# Shaping an antibody against a lipoyl-binding domain

A loop lysine flanked by two methionines marks this site on the target, a lipoyl-binding domain-containing protein. The binder is an antibody Fv with a heavy chain (HC) and a light chain (LC), each numbered sequentially. Every structure and binding outcome here comes from a prediction, not a measurement.

Target: MAEEVHAEIVASVLEVLVKKGDAIAAGDTIVLLESMKMEIPVLAEVAGTIGDVSVSVGDVIQAGDLIAVIDD

Starting design: VH: EVQLVESGAEVKKPGSSVKVSCKASGDTPRFYVDSWVRQAPGQGLEWMGGIIPYLGTTNYAQKFQGRVTITADESTSTAYMELSSLRSEDTAVYYCARFNLSQYSSSGNPPGLDVWGQGTTVTVSS VL: QSALTQPASVSGSLGQSVTISCTGSSSDVGDLDFVSWYQQHPGKAPNLMIYDTTPASGVSNRFSGSKSGNTASLTISGLQAEDEADYYCSSHLNLTKLVFGGGTKLTVL

Here is the predicted structure of the unmutated complex.
């Protein structure tokens, strides 16, 4: 089963800490975002393998935008 | 629409603590900031601190650092502000207020505290 | 003490316009990226009037905001008796951290 990770707010992407094929545990940081001058980590809620990463450093994203997919 | 209802008025002695609650009802967004703002008699608004419950992140005004604790219980939709070591100058009305982050967008509404509680009067006297 | 400076009072006659200024007074306030305006009647909680420069939902278009450099302004046109209140500017320094101006008492003559 794939788990989609979506943005919860408008933000810019400061760092992308995963790539396709990475193993990930619940609680691991997927990306670091910035919104209104605060850094906001986006955490994996499930363990699995990163199947897709849809954002790049410097992107401005909106609530609902896809960030990543976690397989398994 | 969200509504914020605060706990009732309190009379406290110097040196004690007060804990004010702020219960949200209505459509509560997942991502929001709860802020605490006080107003002494005849004075202006003073920001005390805020919390992002989804992240567990808090910030406090320097003036209150070490005396204020802001918490949230999402299971009851209730935020709390506790102020310790009370002094007579802490006599004020204490407001909770909410910034709904789901309405903030790069192309839409900028931030603002769009929902306010009714205020809780705290009187500190011997 | 406030990092945002407002005049203590302003006045205007019924039907006229008034402008209330809000100026950042320290580098910590920055360039007023996230300003908002609140109206407060005696004994009541503040009420959000302006997101940055745009009236909040349900707020008359007689209320407008503007900003230039380190100064934000609230303009109230067509003054009415019920506009008599205290007005506060605020700036969000980040998602949780904000500061209020000292407040301006508006008197309608």
């Amino acid at each position: 089963m794939a788990e989609e990770v979506h943005a919860e707010i408008v933000a810019s992407v400061l760092e992308v800490l995963v790539k396709k094929g990475d193993a990930i545990a619940a609680g691991d940081t997927i990306v670091l975002l910035e919104s209104m001058k605060m850094e906001i980590p986006v955490l994996a809620e499930v363990a699995g393998t990163i199947g897709d990463v849809s954002v790049s450093v410097g992107d401005v994203i909106q609530a609902g935008d896809l960030i990543a997919v976690i397989d398994d | 629409e969200v509504q914020l209802v605060e706990s009732g008025a309190e009379v406290k002695k110097p040196g004690s603590s007060v804990k004010v609650s702020c219960k949200a009802s209505g459509d509560t967004p997942r991502f929001y900031v709860d802020s605490w703002v006080r107003q002494a008699p005849g004075q202006g608004l003073e920001w005390m601190g805020g919390i992002i419950p989804y992240l567990g992140t808090t910030n406090y005004a320097q003036k209150f650092q070490g005396r204020v604790t802001i918490t949230a219980d999402e299971s009851t939709s209730t935020a709390y502000m506790e102020l310790s070591s009370l002094r007579s100058e802490d006599t004020a009305v204490y407001y909770c207020a909410r910034f709904n982050l789901s309405q903030y967008s790069s192309s839409g509404n900028p931030p603002g505290l769009d929902v306010w509680g009714q205020g809780t009067t705290v009187t500190v006297s011997s | 003490q406030s990092a945002l400076t407002q005049p203590a009072s302003v006045s205007g006659s019924l039907g006229q316009s008034v402008t209330i200024s809000c100026t950042g007074s320290s580098s910590d306030v920055g360039d007023l990226d996230f300003v908002s305006w609140y109206q407060q009647h005696p004994g009541k909680a503040p009420n959000l009037m302006i997101y940055d420069t745009t009236p909040a939902s349900g707020v008359s278009n007689r209320f407008s905001g503007s900003k230039s450099g380190n100064t934000a302004s609230l303009t109230i046109s067509g003054l009415q008796a019920e506009d008599e209140a205290d007005y506060y500017c605020s700036s969000h320094l980040n998602l949780t951290k904000l500061v209020f101006g000292g407040g301006t008492k508006l008197t309608v003559l």

Each mutant is built from, and compared with, the best design so far, initially the starting design.

## 1. HC Ser106Pro

HC Ser106, in CDR-H3, grazes target Val10 and Gln62. Would proline likely compromise the binder's hold?

Result: Unlikely; the predicted hold stays about the same, and the mutation is not kept. Proline rests against target Val10, but the fuller contact brings no evident gain.

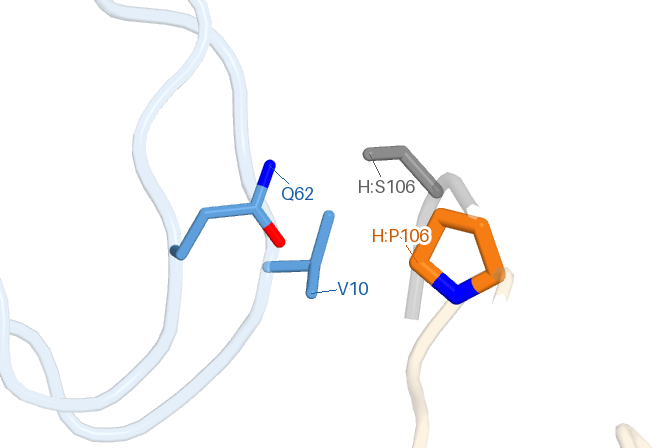
HC Ser106Pro, with the old side chain gray, the new one orange, and target Val10 and Gln62 blue. Only one of the repeated predictions is pictured each time, with dashes for its possible hydrogen bonds; only those that persist from model to model count as bonds in the text.

## 2. LC Asn94Tyr

LC Asn94, in CDR-L3, lies against target Lys37 and Met38. Which tag fits the tyrosine mutant: better, worse or tie?

Result: Worse, by prediction. The mutant cannot be placed reliably on the target, so its contacts are unknown. The ring may be too bulky beside the target's loop.

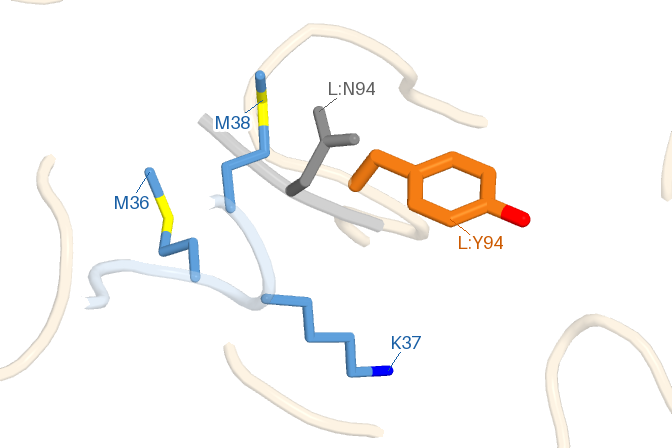
LC Asn94Tyr with target Met36, Lys37 and Met38.

## 3. HC Tyr104Trp

HC Tyr104, in CDR-H3, leans on target Val10. Where does the tryptophan mutant land relative to the best design so far?

Result: On par in predicted binding, so tyrosine stays. Tryptophan keeps target Val10 and also reaches Met36, suggesting that either aromatic fits but extra reach adds little.

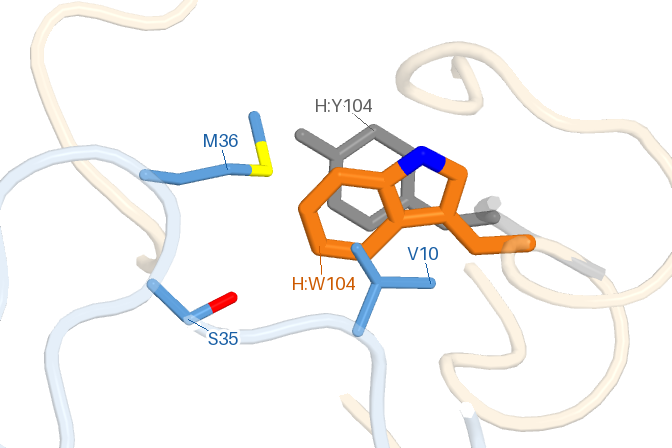
HC Tyr104Trp with target Val10, Ser35 and Met36.

## 4. LC Asn94Phe and LC Leu95Met

In CDR-L3, LC Asn94 meets target Lys37 and Met38. LC Leu95 touches target Ser35, Met36, Met38 and Ile40, and shares a backbone hydrogen bond with Met36. Which bin takes this double mutant: stronger binder, weaker binder or no change?

Result: Weaker binder, as computed, with no dependable placement. Neither mutation is isolated, although the outcome echoes mutant 2, which also puts a ring at LC 94.

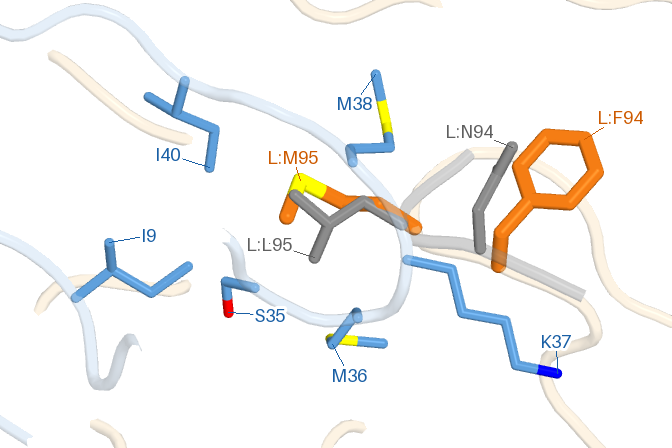
LC Asn94Phe and Leu95Met with target Ile9, Ser35, Met36, Lys37, Met38 and Ile40.

## 5. HC Leu113Ser

HC Leu113, in CDR-H3, has no consistent contact with the target. Would serine likely loosen the hold?

Result: Yes, a looser hold is predicted, and the binding arrangement becomes uncertain. Target contacts do not explain this; leucine may support the base of its loop in a way that small, polar serine cannot.

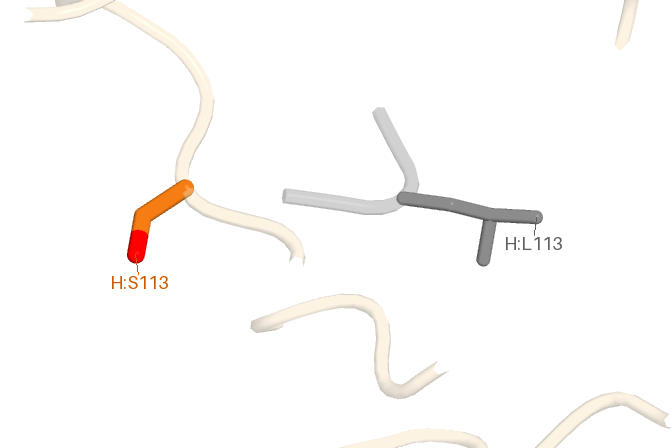
HC Leu113Ser laid onto the earlier design's pose, with no target residue close enough to draw.

## 6. HC Ile52Phe

HC Ile52, in CDR-H2, sits against target Met38. Is the phenylalanine mutant better, worse or a tie?

Result: Better in predicted binding, and HC Ile52Phe is carried forward. The ring spans target Met38 and Ile40. HC Tyr54 now meets target Ile40 and hydrogen-bonds to the backbone of Pro41, and HC Leu55 reaches target Met38, while LC Leu95 leaves target Ser35. A broader nonpolar side chain probably covers this hydrophobic strand more fully and helps its neighbors settle.

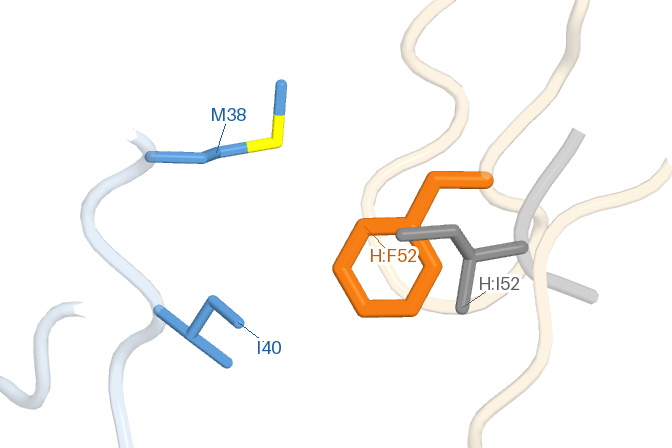
HC Ile52Phe with target Met38 and Ile40.

## 7. LC Phe34Thr

LC Phe34, in CDR-L1, touches target Met36. Where does the threonine mutant stand against the best design so far?

Result: On par, by prediction, and phenylalanine stays. Threonine makes no lasting target contact, so the ring seems dispensable, perhaps because other binder residues also cover target Met36.

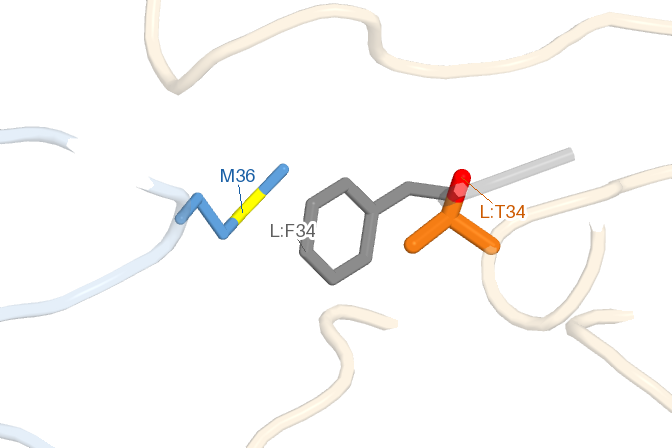
LC Phe34Thr with target Met36.

## 8. LC Asp33Trp

LC Asp33, in CDR-L1, forms a salt bridge with target Lys37 in the starting design but has no stable contact in the best design so far. Does tryptophan give a stronger binder, a weaker binder or no change?

Result: No change is predicted, and aspartate stays. Tryptophan lies along target Lys37, a contact that apparently adds little.

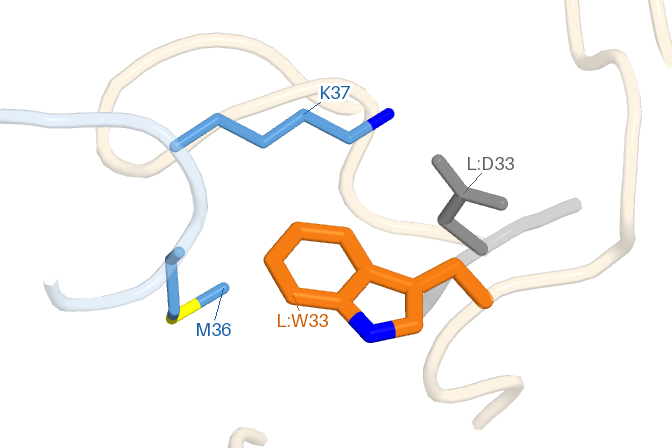
LC Asp33Trp with target Met36 and Lys37.

## 9. HC Leu101Phe and LC Asp33Asn

HC Leu101, in CDR-H3, presses on target Ile9 and shares a backbone hydrogen bond with Val10. LC Asp33 has no steady target partner. Would these mutations together likely compromise the hold?

Result: Yes, the predicted hold is far weaker. Phenylalanine still meets target Ile9, but the hydrogen bond disappears, and asparagine only brushes target Lys37. Since LC 33 tolerates tryptophan, suspicion falls on the ring at HC 101 pushing the backbones apart, though neither mutation is tested alone.

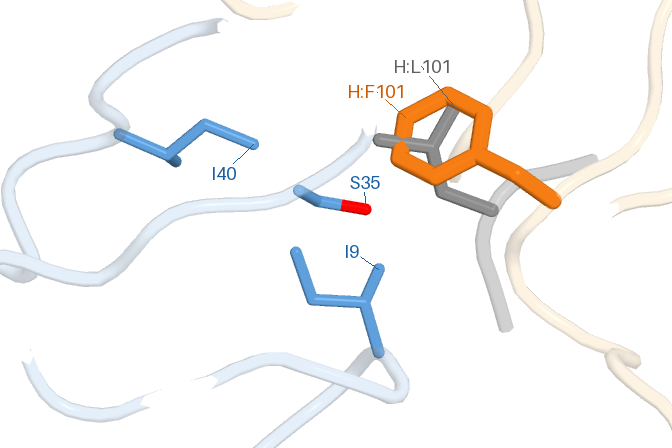
HC Leu101Phe with target Ile9, Ser35 and Ile40.

## 10. HC Phe52Lys and HC Tyr104Trp

HC Phe52 covers target Met38 and Ile40, while HC Tyr104 touches target Val10 and now hydrogen-bonds to its backbone. Which tag suits this pair of mutations: better, worse or tie?

Result: Worse, by a large predicted margin, with no trustworthy picture of the complex. Tryptophan alone is neutral in mutant 3, albeit in an earlier design, so the likelier cause is lysine's charge against a hydrophobic patch.

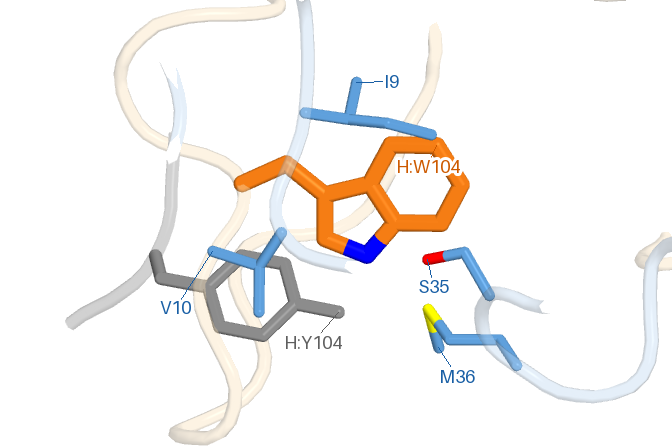
HC Tyr104Trp with target Ile9, Val10, Ser35 and Met36.

## 11. HC Ser102Asp and LC Leu95Trp

HC Ser102, in CDR-H3, skims target Glu8, Ile9, Val10 and Ala63. LC Leu95 contacts target Met36 and Met38, keeping its backbone hydrogen bond to Met36. Where does this double mutant land relative to the best design so far?

Result: Far below it in predicted binding, and its position on the target is unresolved. Aspartate may repel target Glu8, tryptophan may crowd the methionines, or both.

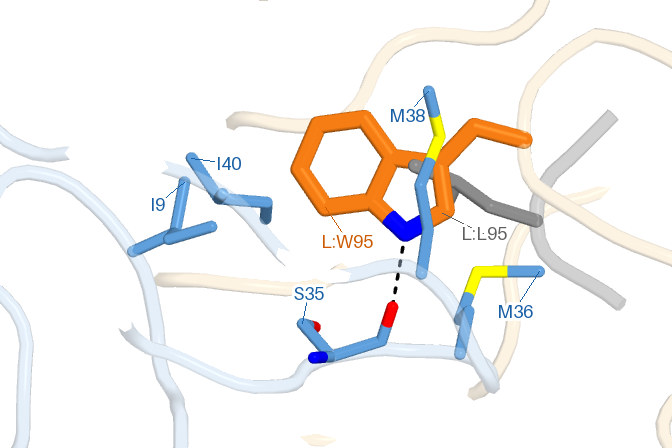
LC Leu95Trp with target Ile9, Ser35, Met36, Met38 and Ile40.

## 12. HC Tyr54Arg

HC Tyr54, in CDR-H2, rests on target Ile40 and hydrogen-bonds to the backbone of Pro41. Which bin takes the arginine mutant: stronger binder, weaker binder or no change?

Result: Weaker binder, as modelled. Arginine finds no stable target partner, and HC Leu55 loses target Met38. Tyrosine probably suits this strand by offering both a nonpolar face and a well-placed hydroxyl.

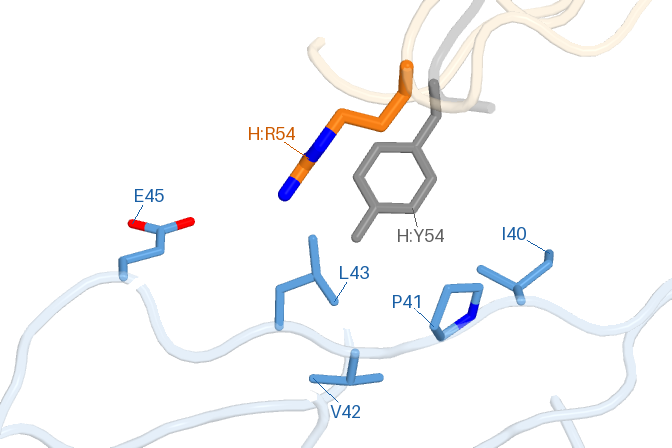
HC Tyr54Arg with target Ile40, Pro41, Val42, Leu43 and Glu45.

## 13. HC Phe31Ile

HC Phe31, in CDR-H1, lies against target Glu8 and Ile9. Would isoleucine likely weaken the hold?

Result: Unlikely; the hold is predicted to tighten greatly, and HC Phe31Ile is carried forward. Isoleucine keeps both partners, while contacts shift elsewhere. HC Tyr104 moves from target Val10 to Gln62, HC Ser105 gains contact with target Val10 and a backbone hydrogen bond to Gln62, and HC Leu55 leaves target Met38. The smaller side chain may let CDR-H3 seat more favorably.

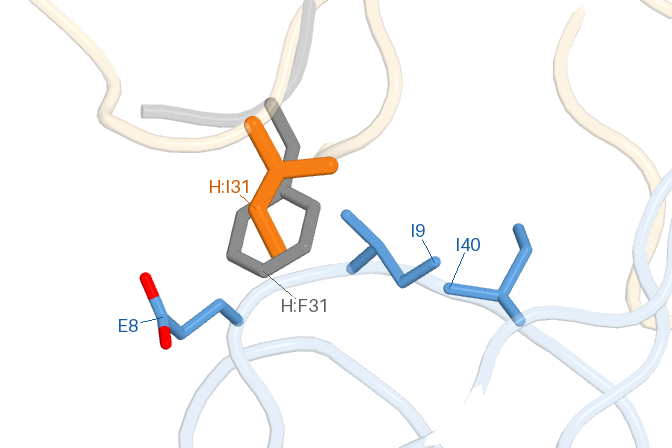
HC Phe31Ile with target Glu8, Ile9 and Ile40.

## 14. HC Ile31Val

HC Ile31 contacts target Glu8 and Ile9, and valine is one carbon smaller. Is this mutant better, worse or a tie?

Result: Far worse, by prediction. Valine keeps target Ile9 but loses Glu8, and LC Asn94 loses target Met38. The position seems finely sized, with phenylalanine perhaps too bulky and valine too short.

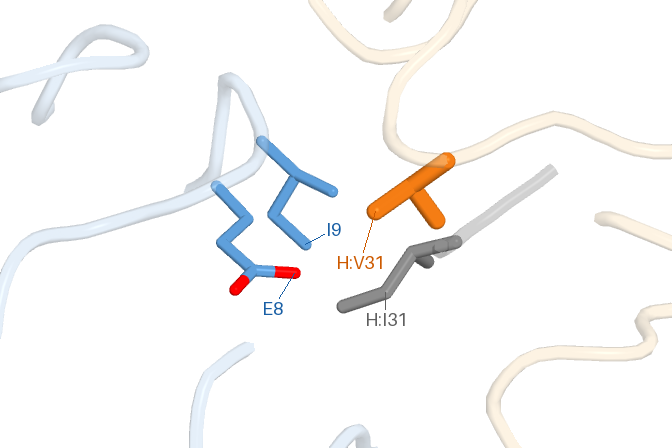
HC Ile31Val with target Glu8 and Ile9.

## 15. HC Ser102Ala and LC Leu93Glu

HC Ser102 now grazes target Glu8 and Ala63, while LC Leu93, in CDR-L3, brushes target Lys37. Where does this double mutant stand against the best design so far?

Result: Above it in predicted binding, and both mutations are carried forward. Alanine lightly touches target Glu8, Ile9 and Ala63, and glutamate skims target Met36 and Lys37. Such faint contacts do not explain the gain. Alanine may suit its partly nonpolar surroundings, or glutamate may attract the lysine, but neither can be credited alone.

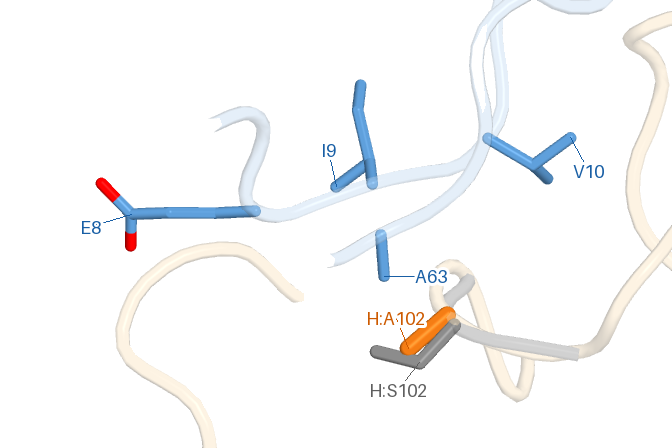
HC Ser102Ala with target Glu8, Ile9, Val10 and Ala63.

## 16. HC Gly108Tyr

HC Gly108, in CDR-H3, lies just within reach of target Val10, Ala11, Ser12, Glu34, Ser35 and Val60. Does tyrosine give a stronger binder, a weaker binder or no change?

Result: A much weaker binder is predicted. Tyrosine meets target Val60, and LC Leu95 gains a backbone hydrogen bond with target Met36. However, HC Leu55, Tyr104 and Ser105 lose their packing against target Ile40, Gln62 and Val10, respectively. Glycine probably permits a close approach that the ring obstructs.

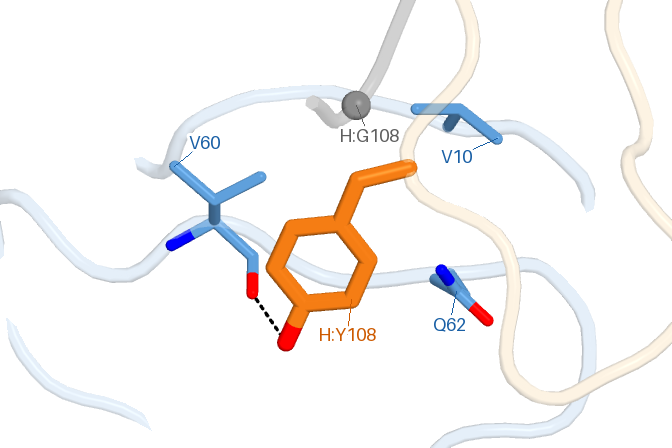
HC Gly108Tyr, with the old binder laid onto the new pose, beside target Val10, Val60 and Gln62.

## What this target wants

The overall best is mutant 15, predicted to bind far better than the starting design. It carries HC Phe31Ile, HC Ile52Phe, HC Ser102Ala and LC Leu93Glu, and its interface is modelled with confidence.

Final design: VH: EVQLVESGAEVKKPGSSVKVSCKASGDTPRIYVDSWVRQAPGQGLEWMGGIFPYLGTTNYAQKFQGRVTITADESTSTAYMELSSLRSEDTAVYYCARFNLAQYSSSGNPPGLDVWGQGTTVTVSS VL: QSALTQPASVSGSLGQSVTISCTGSSSDVGDLDFVSWYQQHPGKAPNLMIYDTTPASGVSNRFSGSKSGNTASLTISGLQAEDEADYYCSSHENLTKLVFGGGTKLTVL

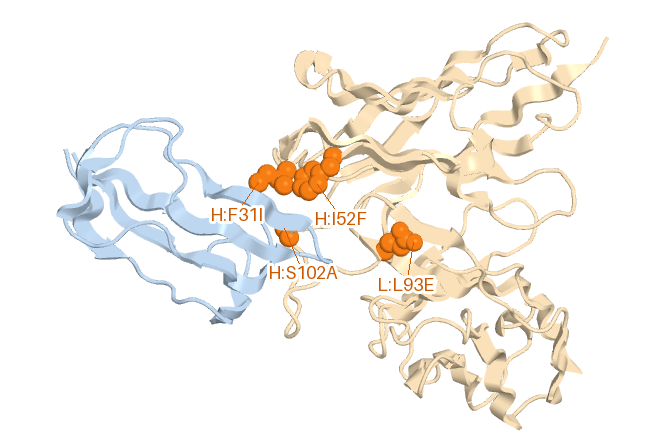
The final complex, with the target pale blue, the binder pale orange and side chains that differ from the start as orange spheres.

The predictions favor closely sized hydrophobic side chains: isoleucine at HC 31 against target Glu8 and Ile9, phenylalanine at HC 52 over target Met38 and Ile40, and tyrosine at HC 54 beside target Ile40 and Pro41. They also favor keeping HC Leu101, with its backbone bond to target Val10, and LC Asn94 and Leu95 beside target Met38. HC Ala102 and LC Glu93 are favored as a pair.

HC Phe99, HC Pro110 and LC His92 surround target Met36, and HC Arg30 forms salt bridges with target Glu8 and Glu45, though these binder positions are untested. LC 33, LC 34, HC 104 and HC 106 tolerate the single mutations tried, without gain.

The predictions disfavor valine at HC 31, arginine at HC 54, tyrosine in place of HC Gly108, serine in place of HC Leu113, and a ring at LC 94. Paired mutations add less certain warnings against charge at HC 52 or 102 and bulky rings at HC 101 or LC 95.